The starting design is a 65-residue minibinder with two helices joined by a loop, and its target is an IrrE N-terminal-like domain-containing protein from Romboutsia.

Target sequence: MPRSASSIRHIVRNLKLEYEGCSLEDIIRDRKIILLYTDDLEVDGAYGKFDIHFGNCVSISKQFIFINSKLDYYKRIYVLAHELGHAILHPDVNTIDQNYKPVIADCKIEMQAEIFASEFLLDDDSTLEYINLGVTNINQAKEQCVPVKYVDLKRKNLVYANFKIAF

Starting design: MKNKLRILLVRGALIFFLEENGVDPAKVLDENDFKDMSDEEIQKYFADLGEKVEKAVEEKKEEQQ

The binder's first helix lies across a largely hydrophobic set of target strands. Binder Leu9 rests against target Phe50, Ile52, Phe64 and the loop residue Tyr100, which binder Leu5 and Arg6 also touch. Further along, binder Leu14 meets target Phe54, and binder Phe16 lies against target Lys32, Ile34 and Lys62. Salt bridges flank this stretch, from binder Lys4 to target Asp39 and from binder Glu20 to target Lys32. The second helix reaches target Val58 through binder Glu54.

All structures and binding effects here come from computation and would need to be checked by experiment. Each step makes one or more substitutions in the best binder so far, called the baseline.

The first step is Glu20Lys, and predicted affinity decreases. The glutamate lies against target Lys32 and pairs with its charge, whereas the new lysine cannot be placed with confidence. The likely cause is that an attraction has been exchanged for a repulsion. The starting design remains the baseline.

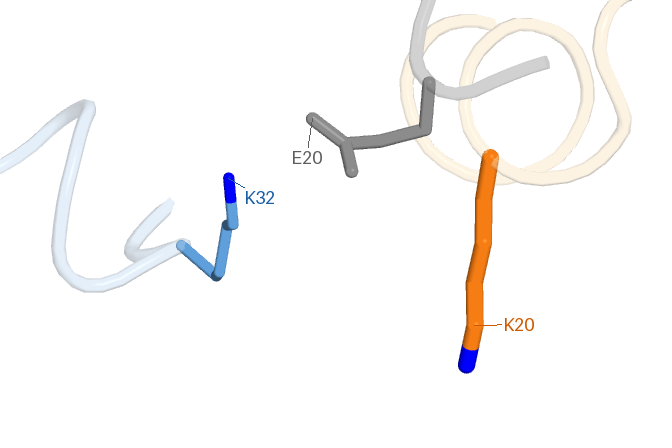
Glu20Lys beside target Lys32, with the old side chain in gray, the new one in orange and target residues in blue. These views use one predicted model apiece and draw its polar contacts as dashes; the description keeps to bonds found in a majority of the models.

Glu54Ile, in the second helix, is predicted to be neutral. Isoleucine keeps the contact with target Val58 and also reaches target Phe54. The added hydrophobic contact brings no evident advantage, so the binder keeps its glutamate.

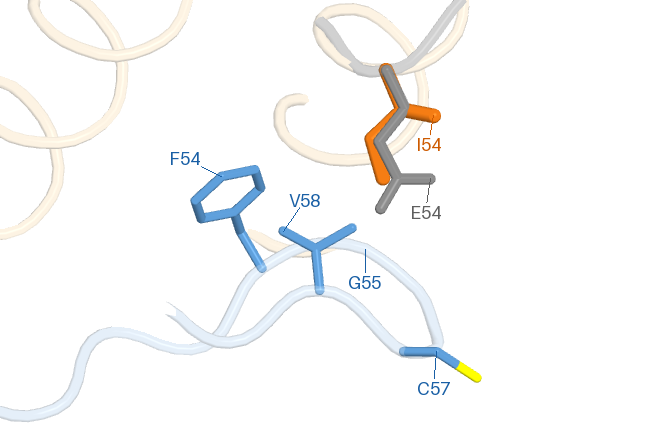
Glu54Ile with target Phe54, Gly55, Cys57 and Val58.

Leu5Ile and Arg6Tyr are made together, and the design is predicted to bind better. Both positions still touch target Tyr100, and the isoleucine extends to target Phe66. Nearby, binder Asn3 gains contact with target Tyr100, and binder Leu9 with target Phe66. A branched aliphatic side chain and an aromatic ring may suit this aromatic patch, though their contributions cannot be separated. Both enter the baseline.

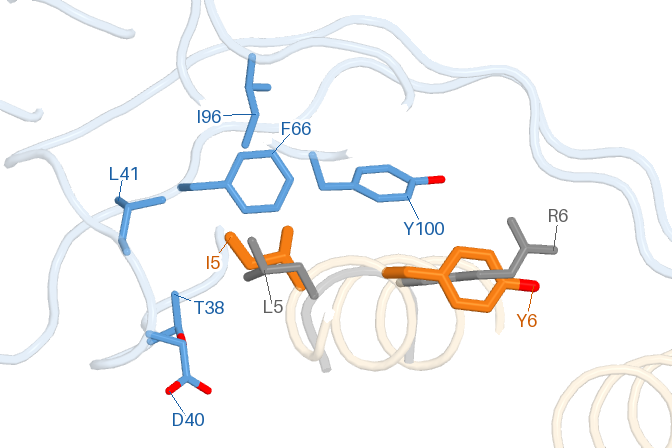
Leu5Ile and Arg6Tyr among target Asp40, Leu41, Phe66 and Tyr100.

With Asn3Ser, predicted affinity stays about the same. The shorter serine only grazes target Tyr100, and binder Leu9 loses target Phe66. Meanwhile, binder Phe17 meets target Phe54, and binder Glu54 forms a hydrogen bond to the backbone of target Cys57. These shifts may offset one another, and the serine is not kept.

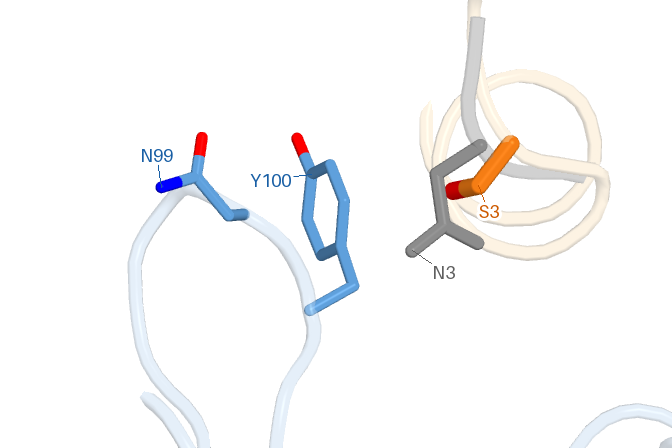
Asn3Ser near target Asn99 and Tyr100.

The next step, Leu9Val, increases predicted affinity. Valine gives up target Phe50 but stays against target Ile52, Phe64, Phe66 and Tyr100. Binder Ile5 now touches target Asp40, while binder Asn3 and Leu8 lose target Tyr100 and Leu36, respectively. The contacts alone do not explain the gain, but the smaller side chain may let the helix settle more comfortably. Val9 joins the baseline.

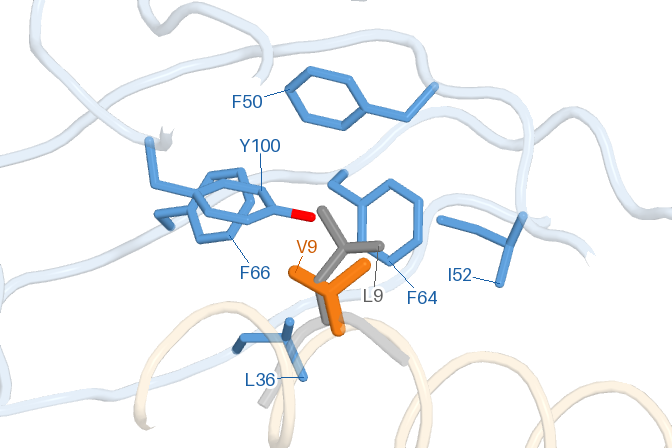
Leu9Val surrounded by target Phe50, Ile52, Phe64, Phe66 and Tyr100.

Ile5Val combined with Val9Leu is predicted to bind far worse. Valine at binder position 5 keeps target Phe66 and Tyr100 but loses target Asp40. The returning leucine regains target Phe50, and binder Leu8 recovers target Leu36. Undoing the previous gain probably accounts for some of the drop, and shortening position 5 may add to it. The pair leaves total side-chain bulk unchanged, which suggests that its placement matters. The baseline retains Ile5 and Val9.

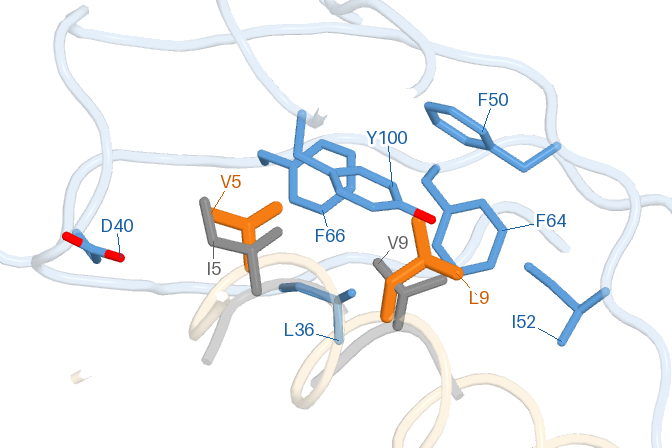
Ile5Val and Val9Leu with target Asp40, Phe50, Phe66 and Tyr100.

Glu51Gln and Glu54Lys together are expected to make little difference. In the baseline, binder Glu54 lies against target Cys57 and Val58 and hydrogen-bonds to their backbone, while lysine keeps only a contact with Cys57. Binder Glu51 hardly reaches target Gly55 and Asn56, whereas glutamine rests on target Cys57. That contact may compensate, or the lost hydrogen bonds may be worth little. Neither substitution is adopted.

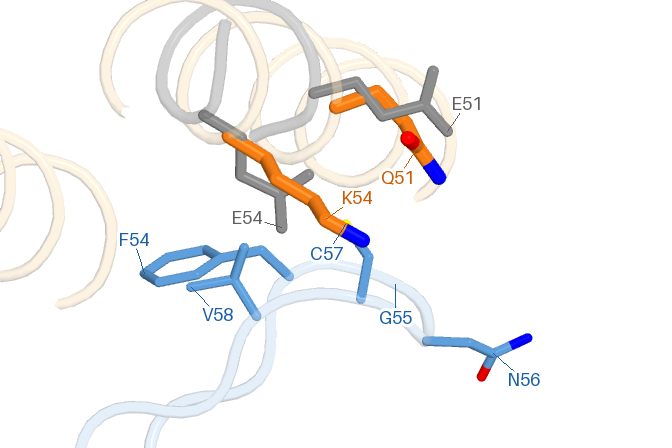
Glu51Gln and Glu54Lys along the target segment from Phe54 to Val58.

Pairing Lys4Glu with Ala47Met leaves predicted affinity essentially unchanged. Binder position 4 loses its salt bridge to target Asp39 and now holds a negative charge close to target Asp39 and Asp40. Methionine settles against target Gly55, which alanine scarcely reaches, and binder Glu54 gains contact with that glycine and a hydrogen bond to the backbone of target Asn56. Gains at this loop could be masking a charge penalty. The baseline stays as it is.

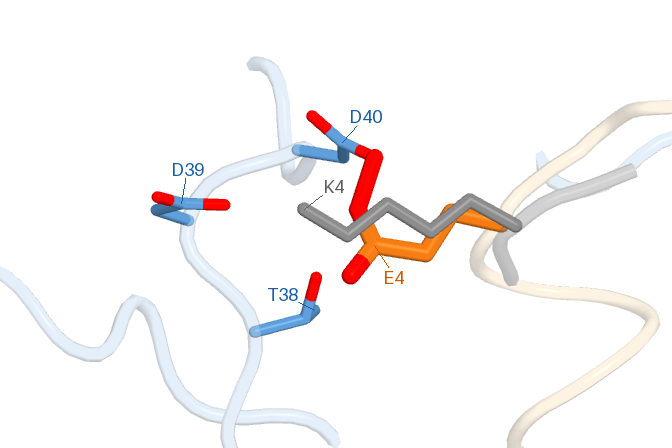
Lys4Glu beside target Thr38, Asp39 and Asp40.

Val9Ala with Leu14Lys is expected to hurt binding. Alanine still touches target Phe64, Phe66 and Tyr100 but falls short of target Ile52. Lysine stays against target Phe54, bringing a charge to a hydrophobic contact. Either change could be responsible, and new contacts from binder Leu8 to target Leu36 and binder Val53 to target Phe54 do not make up the difference. Both substitutions are dropped.

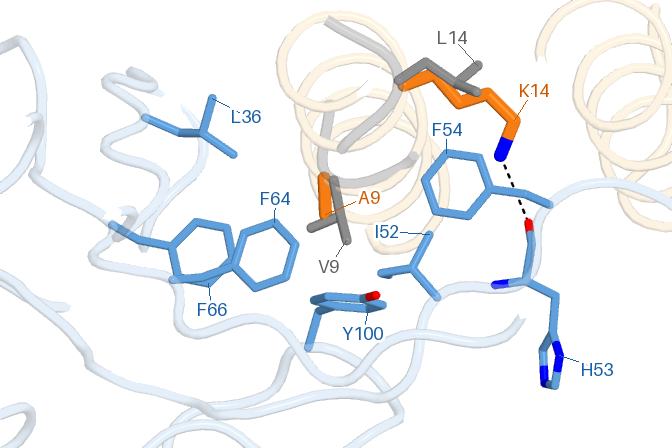
Val9Ala and Leu14Lys with target Ile52, Phe54, Phe64, Phe66 and Tyr100.

Leu14Met on its own is predicted to be beneficial. Like leucine, methionine lies against target Phe54, and its flexible, sulfur-containing chain may fit the ring better while remaining uncharged. The second helix also engages further: binder Val53 meets target Phe54, and binder Glu54 touches target Gly55 and hydrogen-bonds to the backbone of target Asn56. Met14 is carried forward.

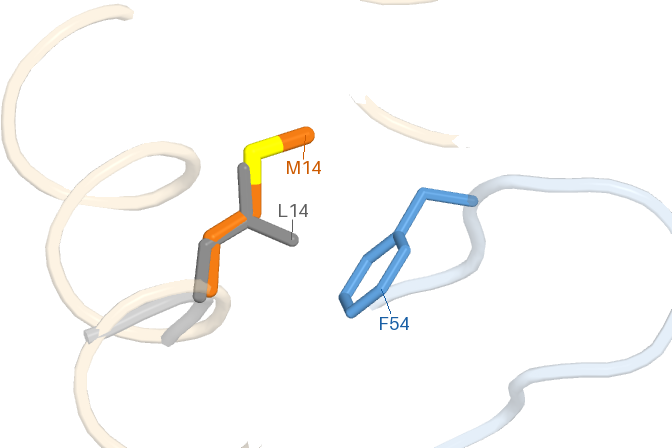
Leu14Met against target Phe54.

Phe46Leu, Glu51Phe and Lys60Tyr come in a single step, and the design is more likely to bind, by the model. Binder positions 46 and 60 have no consistent contact with the target before or after. Phenylalanine at position 51 lies on target Gly55 and Asn56, which glutamate only brushes, and binder Phe17 gains target Ile60. A flat ring can cover the exposed backbone at a glycine, a plausible explanation, although the substitution is not tested alone. All three pass into the baseline.

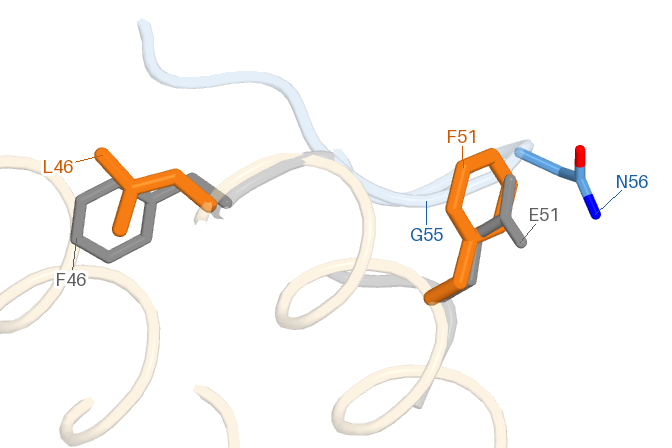
Glu51Phe and Phe46Leu, shown with target Gly55 and Asn56.

With Lys2Asn, Lys4Tyr and Leu29Met, predicted affinity increases. Binder Lys2 has no stable partner, but asparagine hydrogen-bonds to target Asp40, and its backbone bonds to the backbone of target Asn99. Tyrosine keeps position 4 against target Asp40, while binder position 29 stays out of the interface. Binder Met1 now rests on target Asn99 and Tyr100, and binder Val10 on target Ile52, although binder Ile5 loses target Asp40 and binder Ala13 loses target Ile60. Better anchoring of the binder's N-terminus may explain the gain, which belongs to the group as a whole. This design becomes the baseline.

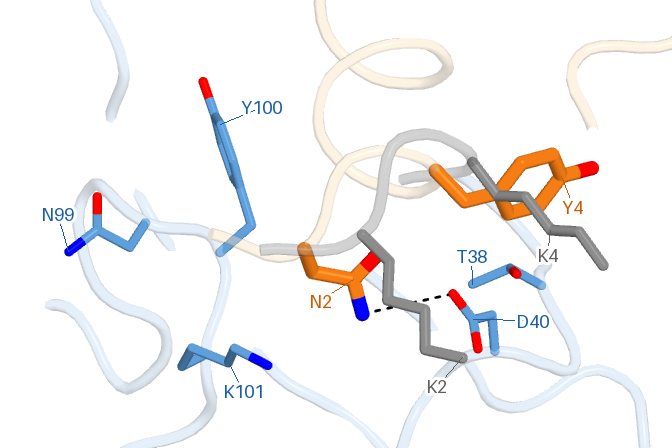
Lys2Asn and Lys4Tyr near target Thr38, Asp40, Asn99 and Tyr100.

Phe17Tyr is expected to neither help nor hurt. Both rings contact target Phe54, Val58 and Ile60, so the added hydroxyl appears to be tolerated without contributing much. Phenylalanine stays.

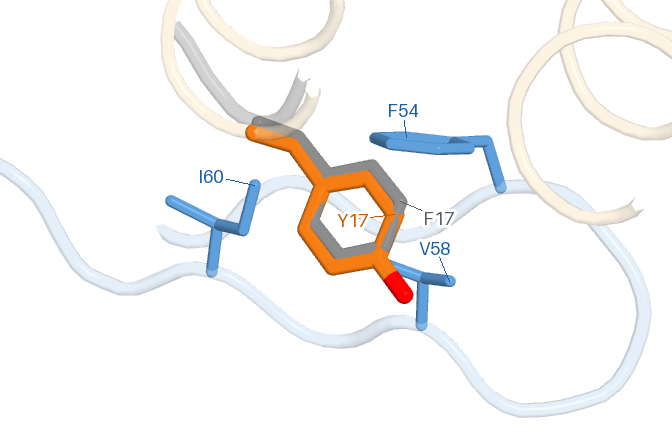
Phe17Tyr with target Phe54, Val58 and Ile60.

Asn3Arg with Val10Gln is predicted to be neutral. Neither residue at binder position 3 holds a contact with the target, and glutamine only skims target Ile52 and His53, where valine sits against Ile52. Binder Asn2 loses its hydrogen bond to target Asp40 and binder Glu20 its close packing with target Lys32, while binder Ile5 regains target Asp40. These rearrangements seem to cost little overall, and the pair is set aside.

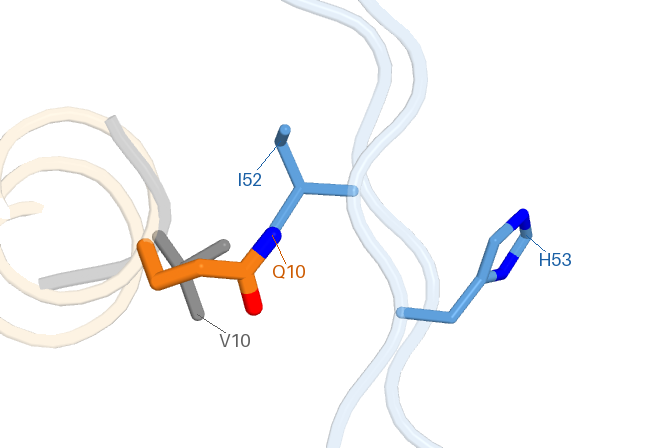
Val10Gln next to target Ile52 and His53.

Lys27Asp reverses a charge in the binder's connecting loop, and predicted affinity holds steady. Neither side chain engages the target, which probably explains the indifference, even though binder Glu20 packs less closely with target Lys32. The baseline keeps its lysine.

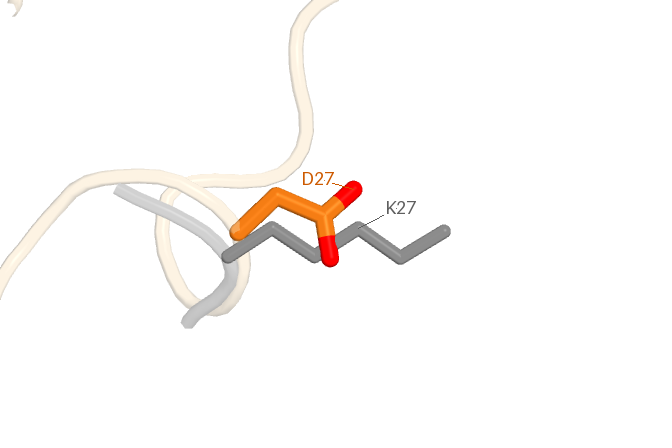
Lys27Asp, with no target residue close enough to be drawn.

Made alone, Val10Gln is predicted to bind about as well as the baseline. The contact with target Ile52 again loosens, and binder Phe17 loses target Ile60. This suggests that position 10 is peripheral, even though it shares a target partner with binder Val9. Valine is retained.

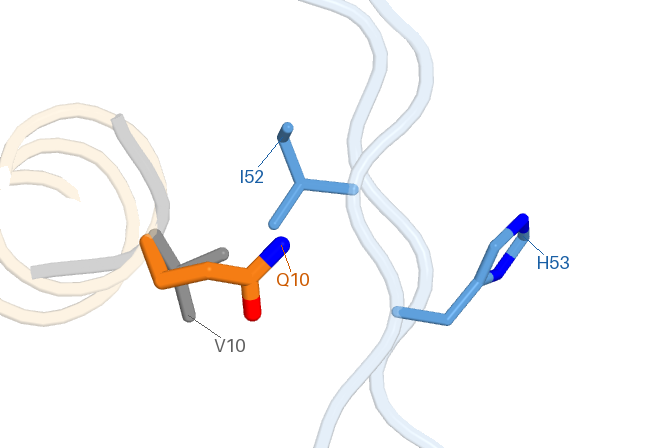
Val10Gln with target Ile52 and His53.

Combining Val10Gln, Phe17Tyr and Phe34Ile brings no clear change in predicted affinity. Glutamine has only a glancing contact with target Ile52 and His53, and tyrosine keeps target Phe54 and Val58 but not Ile60. Binder position 34, in the loop, makes no lasting contact with either side chain. Substitutions that are neutral separately show no benefit in this combination, and none is kept.

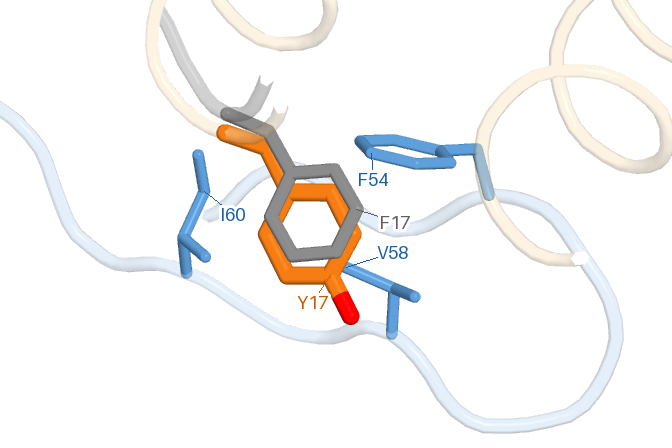
Phe17Tyr beside target Phe54, Val58 and Ile60.

Asn3Arg by itself is predicted to be neutral. Arginine, like asparagine, finds no steady partner on the target. Binder Ala13 gains target Ile60, and binder Asn2 again loses its hydrogen bond to target Asp40, suggesting that this bond is not essential. The baseline is unchanged.

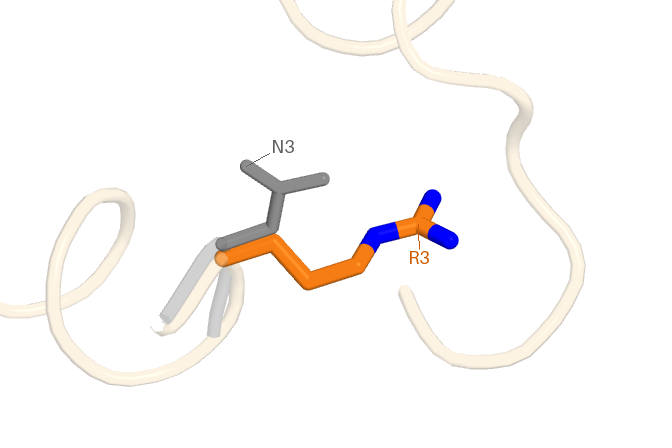
Asn3Arg, with no target residue near enough to show.

The best design overall is the baseline reached with Lys2Asn, Lys4Tyr and Leu29Met, which also carries Leu5Ile, Arg6Tyr, Leu9Val, Leu14Met, Phe46Leu, Glu51Phe and Lys60Tyr. It is predicted to bind far better than the starting design, and its interface is modelled with confidence.

Final design: MNNYIYILVVRGAMIFFLEENGVDPAKVMDENDFKDMSDEEIQKYLADLGFKVEKAVEEYKEEQQ

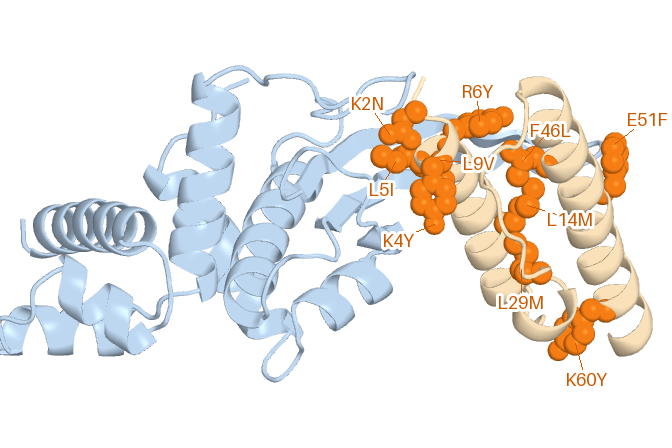
The final complex, with the target in pale blue, the binder in pale orange and side chains that differ from the start as orange spheres.

For this target, the predictions favor a hydrophobic first helix with carefully sized side chains. Binder Ile5 and Val9 fit around target Phe66 and Tyr100, with binder Tyr6 also against Tyr100, and valine is preferred to leucine at position 9. Methionine is preferred to leucine at binder position 14, against target Phe54. Either phenylalanine or tyrosine serves at position 17, over target Phe54 and Val58. Binder Phe16 covers target Lys32, Ile34 and Lys62, although no alternative is tested.

Around this core, the predictions favor glutamate at binder position 20, opposite target Lys32, and the final model also pairs binder Glu19 with target Arg29. Binder Phe51 over target Gly55 and Asn56, and binder Asn2 and Tyr4 beside target Asp40, are favored as parts of grouped substitutions. The alternatives tried at binder positions 3, 10, 27 and 54 make little difference. The changes to avoid, by the model, are lysine at position 20, alanine at 9 together with lysine at 14, and above all valine at 5 together with leucine at 9.